Client: My target is the cell division protein ZapA from Bacteroidales: MDEEFLINIVIAGKKYPLTIKRHEEELARAAADQINSKILQYRQHFAVEVDTKDLLAMVAFQLSMHNLELEKRNDTNPFTDKIQELTTELEGYLKK

My starting design is a 90-residue minibinder: SSVASRVYRAIQAAMARAVREVPDEDDRSAAILAVGNIHQRFLEITGLDGEEAAELLESDDEGDYDEEALEELLEELAELGEVIERLARQ

Predicted structure:
Amino acid sequence: MDEEFLINIVIAGKKYPLTIKRHEEELARAAADQINSKILQYRQHFAVEVDTKDLLAMVAFQLSMHNLELEKRNDTNPFTDKIQELTTELEGYLKK
Amino acid sequence: SSVASRVYRAIQAAMARAVREVPDEDDRSAAILAVGNIHQRFLEITGLDGEEAAELLESDDEGDYDEEALEELLEELAELGEVIERLARQ
């Protein structure tokens, strides 16, 4: 049985206690690090100080957009791809 | 001559105005998110990271970018800028 453990992750300077399974620890820590790295990047991108809640909103939106793009690619059906390719070619031909 | 430099400077100006001049908290947060989205799209279109994009403030980069996409982004940014200006006058 996978034991559950209490760990602390830090996001945007705040500590969050999490109870997770041992095999999830590395991913949980990596996720927190990814969020904090993107917050730092956004703070460095702009000369003005952006409020932390808005930084988190930007990070969440970016990650959500990226995740949805990955799901679209992984959910791609070969026939769906072929149909779209042919549709695009036909539309190009008809507009000539 | 550098559409990328113009877009980047306009992004920076829009963010500064949104943060400093929009008094309503909800409107300010919405403007910040909108500018942030345009900034992310700019990085995707150009392939630049944040450090490379910051260099555009100091020189006109003649990189081989998708100028049509950047011109479209500049138009969207101009429209957003007018919204931000209106919000700032409240």

Where do they meet?

Consultant: Binder helix 1 lies along target His45 and the following loop, including Phe46 and Val48. Helix 2 reaches His45 and Phe46 too, and follows a target helix from Lys53 and Asp54 to Met58, Phe61 and Gln62. Every structure and binding effect here comes from computation, not measurement.

Client: What does Val19Phe + Glu25Arg do?

Consultant: It scores far below the starting design, our template, and has no reliable modelled placement. In the template, binder Val19 rests against target Val48, and binder Glu25 forms a salt bridge with target Lys53. Phenylalanine might crowd the loop and arginine might repel the lysine, but both are inferences.

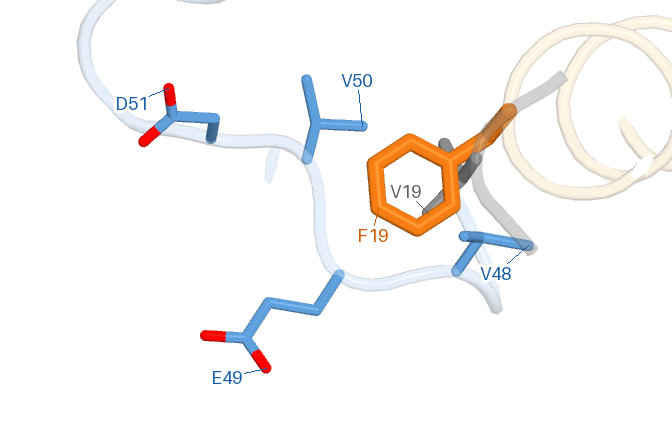
Val19Phe beside target Val48, Glu49, Val50 and Asp51, with the old side chain gray, the new one orange and target residues blue. In every panel, a dashed line is a polar contact in that particular model; the discussion ignores those that don't recur across predictions.

Client: And Arg20Glu + His39Leu?

Consultant: This candidate is predicted to bind more tightly and becomes the template. On helix 2, Leu39 keeps histidine's contacts with target His45 and Phe46 and adds Tyr42, so a nonpolar side chain plausibly suits this aromatic cluster. Glu20, on helix 1, meets target Val48 as arginine does. Binder Tyr8 also gains a hydrogen bond to target His45. Neither mutation can take sole credit.

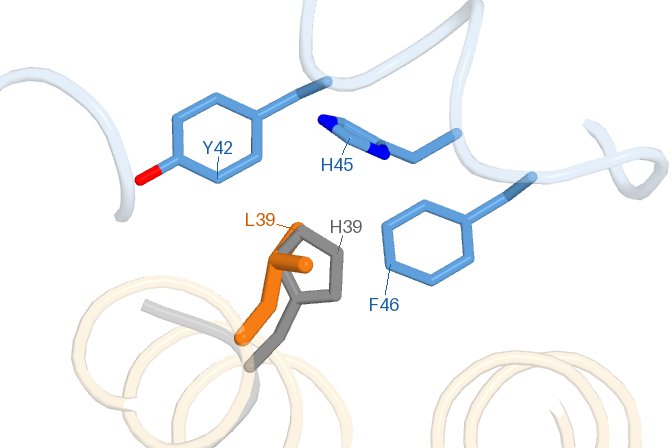
His39Leu with target Tyr42, His45 and Phe46.

Client: What about Asn37Tyr + Gly50Ala?

Consultant: It scores above the template, and both mutations carry forward. Binder Asn37 only grazes target Phe61, whereas the tyrosine ring lies against Phe61 and Met65. On helix 3, alanine's methyl group firms up a faint contact with target His45. Both may help by covering more surface, and binder Gln40 gains a hydrogen bond to target Tyr42.

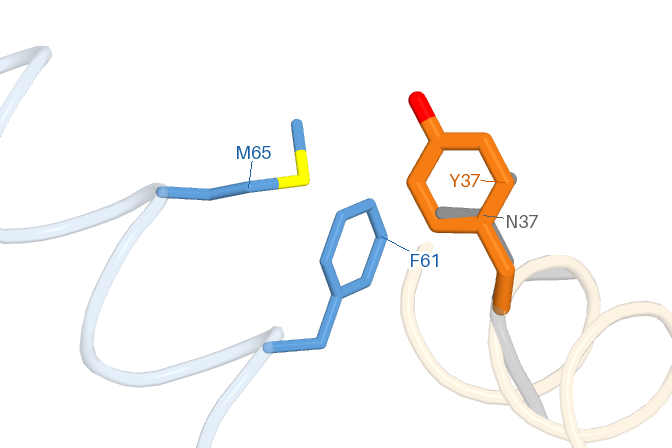
Asn37Tyr with target Phe61 and Met65.

Client: How does Tyr37Asn + Ala50Asp compare?

Consultant: It scores about level with the template, which stays. Asparagine gives up the ring's hold on target Phe61 and Met65, while binder Asp50 contacts target Gln41 and hydrogen-bonds to His45. A gain at one position may offset a loss at the other.

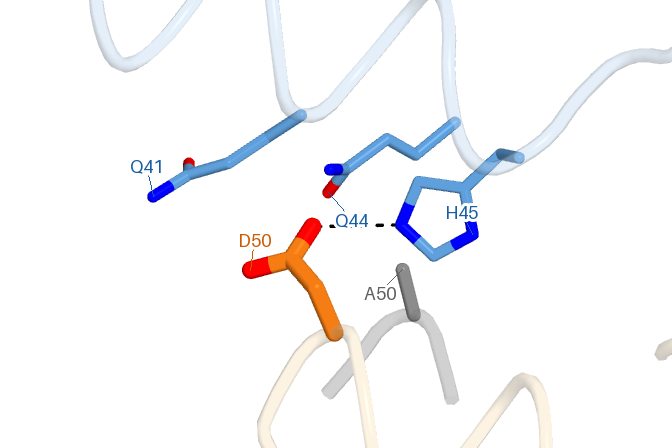
Ala50Asp with target Gln41, Gln44 and His45.

Client: What happens with Leu39His + Ala50Gly?

Consultant: Expect a much weaker binder. Binder His39 no longer reaches target Tyr42, and Gly50 hardly meets target His45. The hydrogen bond from binder Tyr8 to His45 goes too. Each reversion undoes part of an earlier gain, suggesting that close coverage of this cluster matters.

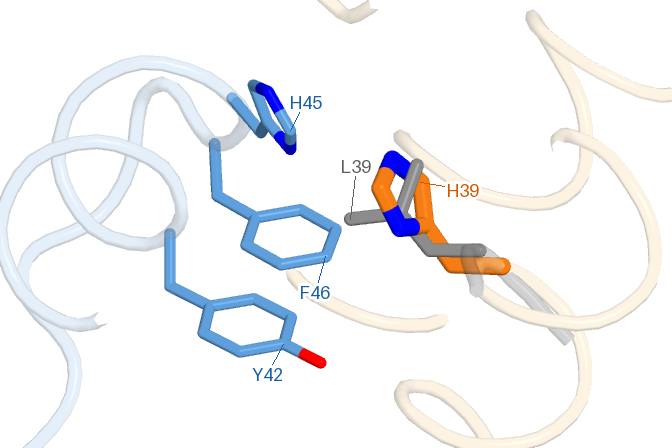
Leu39His with target Tyr42, His45 and Phe46.

Client: And Ile11Phe + Leu33Lys?

Consultant: The candidate falls far below the template in score, and its position on the target is uncertain. Template residues Ile11 and Leu33 touch target Phe46 and Met58, respectively. A larger ring may not fit at the former, and burying a charge against methionine could be costly.

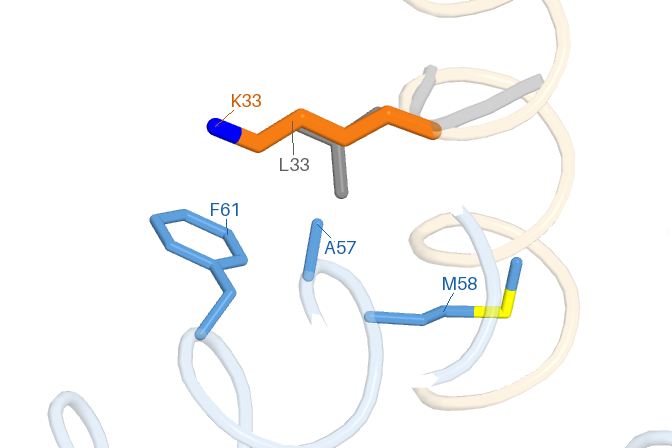
Leu33Lys, overlaid on the earlier design's pose, with target Ala57, Met58 and Phe61.

Client: What comes of Met15Ile + Val83Glu?

Consultant: It is expected to be a stronger binder and takes over as template. Binder Met15, on helix 1, meets target Phe46 and Val50; branched isoleucine adds Val48, apparently fitting this nonpolar loop well. Binder Leu33 picks up target Ala57, though Ile11 loosens from Phe46. Position 83, on helix 4, has no lasting target contact either way, so contacts cannot explain any share it has.

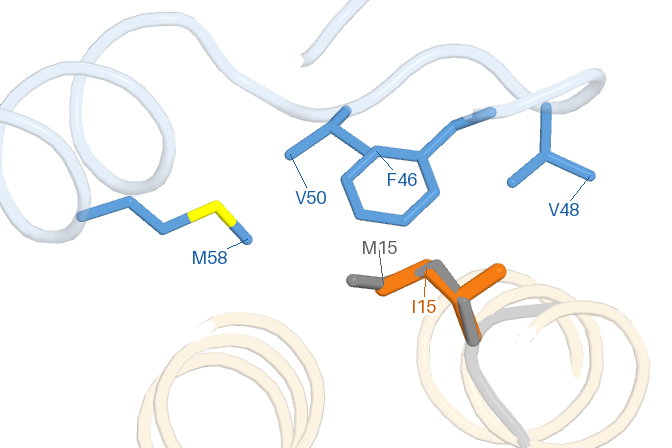
Met15Ile with target Phe46, Val48, Val50 and Met58.

Client: What about Ile15Met + Glu25Asp?

Consultant: Predicted binding is essentially unchanged, so the template stands. Methionine lets go of target Val48, but binder Ile11 regains Phe46. The shorter Asp25 keeps the salt bridge to target Lys53 without lying against it. The tie cautions against crediting Ile15 alone for the previous gain.

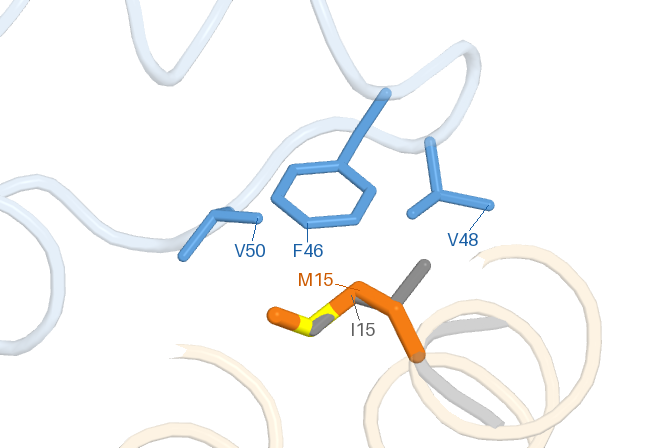
Ile15Met with target Phe46, Val48 and Val50.

Client: How does Val19Met + Glu20Trp fare?

Consultant: It is predicted to bind much more weakly. Binder Met19 extends from target Val48 to Val50, and Trp20 leans on Val48, which glutamate now only brushes. Binder Gln40 loses its hydrogen bond to the backbone of target Met58, but the contacts hardly explain so large a drop. Extra bulk by the loop may disturb the fit.

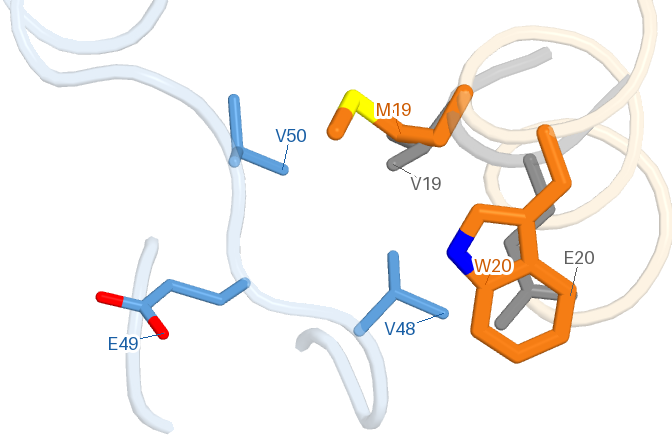
Val19Met + Glu20Trp with target Val48, Glu49 and Val50.

Client: And Tyr37Trp + Ala50Asn?

Consultant: This scores below the template. Binder Trp37 covers target Phe61 and Met65 as tyrosine does, and Asn50 hydrogen-bonds to target Gln44 and His45, which alanine only skims in this template. However, binder Gln40 loses its bonds to target Tyr42 and the Met58 backbone, and binder Glu25 sits near the like-charged target Asp51. Those costs may outweigh the new bonds.

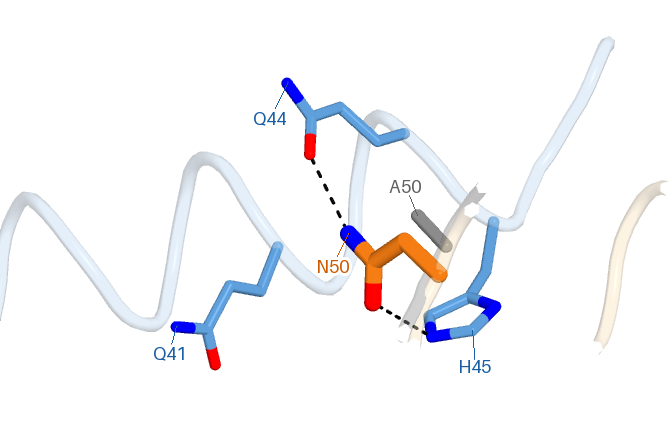
Ala50Asn with target Gln41, Gln44 and His45.

Client: What does Tyr8Phe + Glu20Asn do?

Consultant: It is expected to be a far weaker binder. Without its hydroxyl, binder residue 8 cannot hydrogen-bond to target His45 and scarcely touches it. Asn20 stays as marginal to target Val48 as glutamate. The missing hydroxyl is the likelier cause, though binder Gln40 again loses its backbone bond.

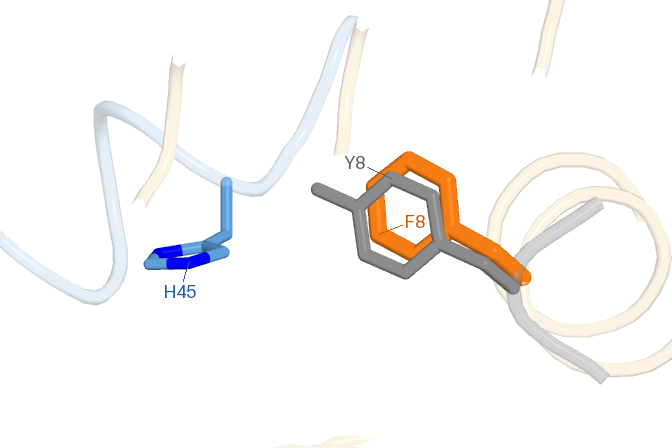
Tyr8Phe with target His45.

Client: And Tyr8Gln + Gln12Asp?

Consultant: Its score is far below the template's. Binder Gln8 preserves a hydrogen bond to target His45, but Asp12 loses glutamine's bond to that residue's backbone. Aspartate is shorter and cannot donate a hydrogen bond as an amide can, which may explain the loss. Binder Leu43 also slips off His45.

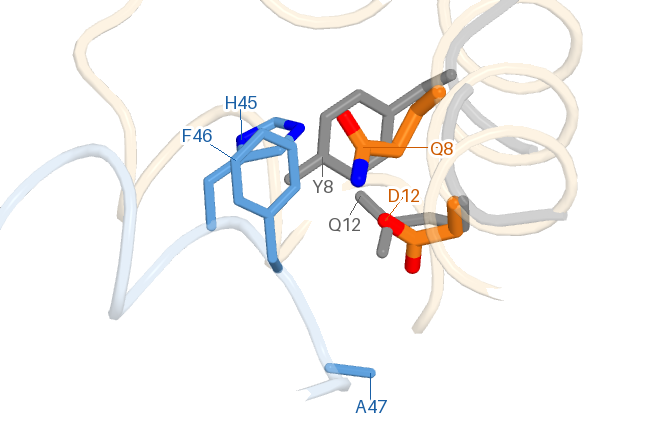
Tyr8Gln + Gln12Asp with target His45, Phe46 and Ala47.

Client: What about Gln12Phe + Tyr37Trp?

Consultant: Predicted binding is much weaker. Binder Phe12 trades the backbone hydrogen bond for contact with target His45 and Ala47, while Trp37 retains target Phe61 and Met65. Binder Ile15 loses target Val48 and Val50, suggesting that helix 1 sits less well against the loop.

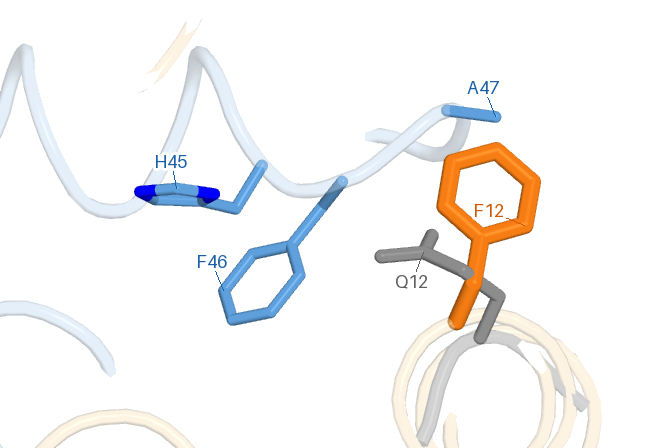
Gln12Phe with target His45, Phe46 and Ala47.

Client: How does Gln12Asn + Leu39Phe compare?

Consultant: It scores far lower than the template. Binder Asn12 keeps an amide but seems too short to bond to the target His45 backbone. Phe39 touches the same target aromatics as leucine, yet binder Ile15 again loses both loop valines. Either reduced reach or added bulk could be responsible.

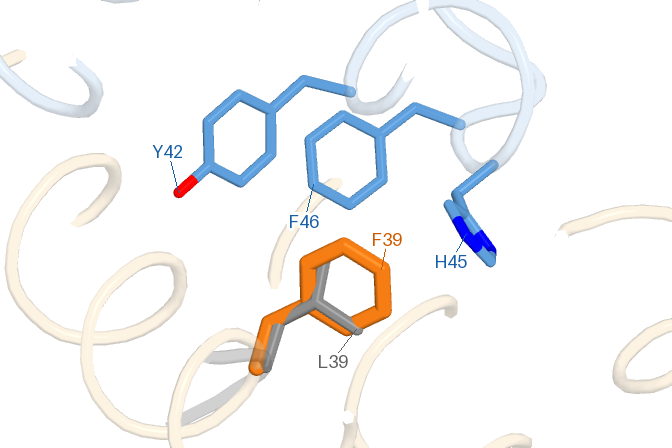
Leu39Phe with target Tyr42, His45 and Phe46.

Client: What happens with Ala16Met + Glu25Leu?

Consultant: The candidate is predicted to bind far more weakly. Binder Met16, like alanine, only skirts target Val48. Uncharged Leu25 loses the salt bridge to target Lys53 and finds no stable partner. Since the aspartate candidate keeps both bridge and score, the negative charge probably matters.

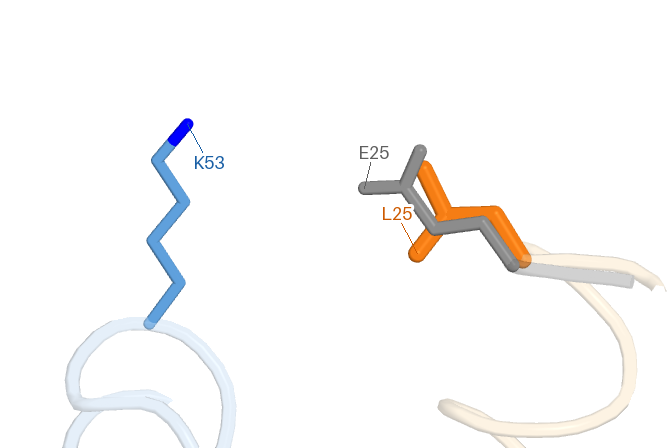
Glu25Leu with target Lys53.

Client: And Ala50Gly + Ala53Leu?

Consultant: It lands far below the template in score. On binder helix 3, Gly50 loses alanine's light touch on target Gln44 and His45, and Leu53 remains peripheral to His45. Binder Ile15 loses target Val48. These small changes leave the drop largely unexplained, though glycine can destabilize a helix.

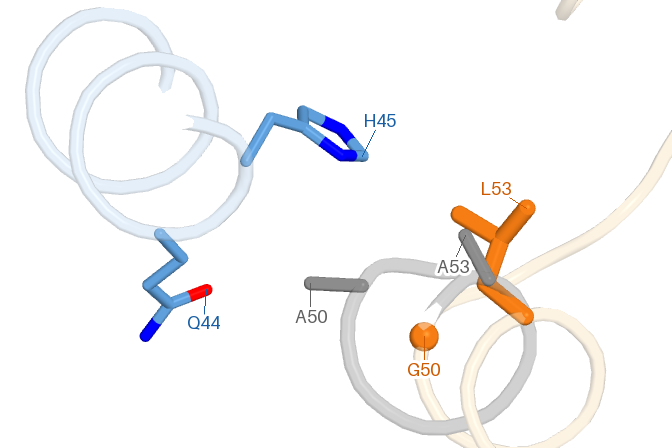
Ala50Gly + Ala53Leu with target Gln44 and His45.

Client: What about Glu25Lys + Leu39Trp?

Consultant: A much weaker binder is expected. Binder Lys25 replaces the salt bridge with a charge like that of target Lys53 and makes no lasting contact. Trp39 keeps target Tyr42 and Phe46 but loses His45, as does binder Tyr8. Charge reversal and an oversized ring are both plausible causes.

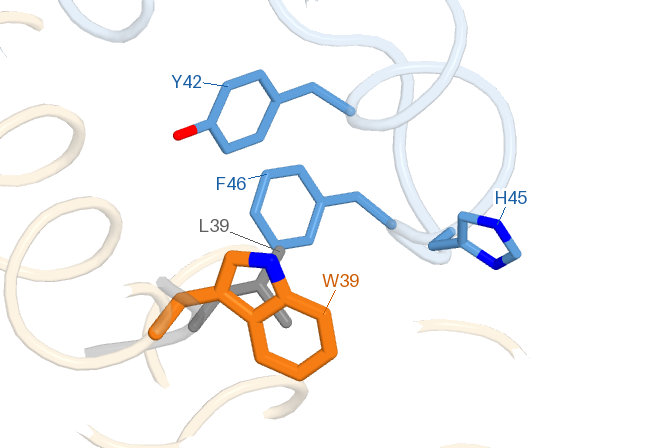
Leu39Trp with target Tyr42, His45 and Phe46.

Client: And Ile11Tyr + Val19Met?

Consultant: It scores far below the template, with no dependable binding arrangement. In the template, binder Ile11 sits at the edge of target Phe46, and Val19 rests on target Val48. Every enlargement at either position accompanies a large drop, hinting at limited room, though none occurs alone.

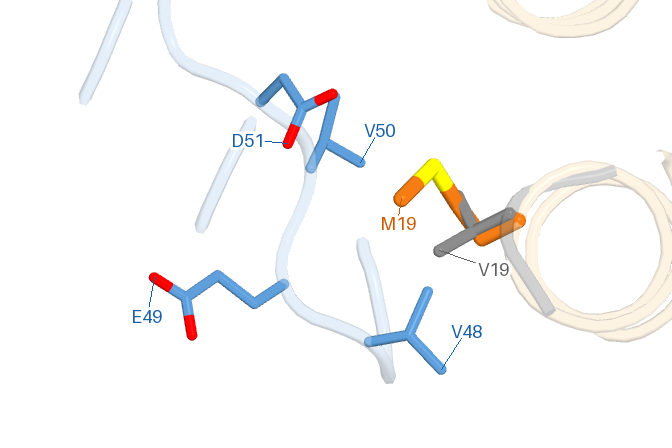
Val19Met with target Val48, Glu49, Val50 and Asp51.

Client: Which design comes out best?

Consultant: The template carrying Met15Ile + Arg20Glu + Asn37Tyr + His39Leu + Gly50Ala + Val83Glu. It is predicted to bind much more tightly than the start, with a confidently modelled interface: SSVASRVYRAIQAAIARAVEEVPDEDDRSAAILAVGYILQRFLEITGLDAEEAAELLESDDEGDYDEEALEELLEELAELGEEIERLARQ

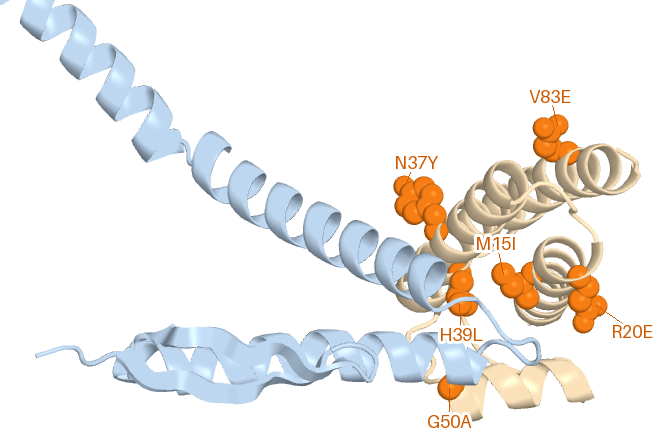
The final complex, with the target pale blue, the binder pale orange and side chains that differ from the start as orange spheres.

Client: So what does this target want from a binder?

Consultant: The predictions favor close, moderately sized nonpolar side chains around its aromatic cluster and loop: binder Leu39 against target Tyr42, His45 and Phe46, isoleucine or methionine at 15, and Val19 against target Val48. They favor hydrogen bonds to target His45 from binder Tyr8 and from Gln12, which reaches the backbone.

Along helix 2, they favor an acidic residue at 25 for target Lys53, with the unmutated Ser29 bonding to target Lys53 and Asp54, and Gln40 to target Tyr42 and the Met58 backbone. Binder Leu33 covers target Ala57 and Met58, and Tyr37 covers Phe61 and Met65, although Asn37 with Asp50 scores comparably to Tyr37 with Ala50.

Because mutations come in pairs, individual blame is inferred. Still, the predictions argue against aromatics at binder positions 11 and 39, extra bulk at 19, replacing Gln12, removing the Tyr8 hydroxyl, lysine at 33, glycine at 50, and a neutral or positive residue at 25.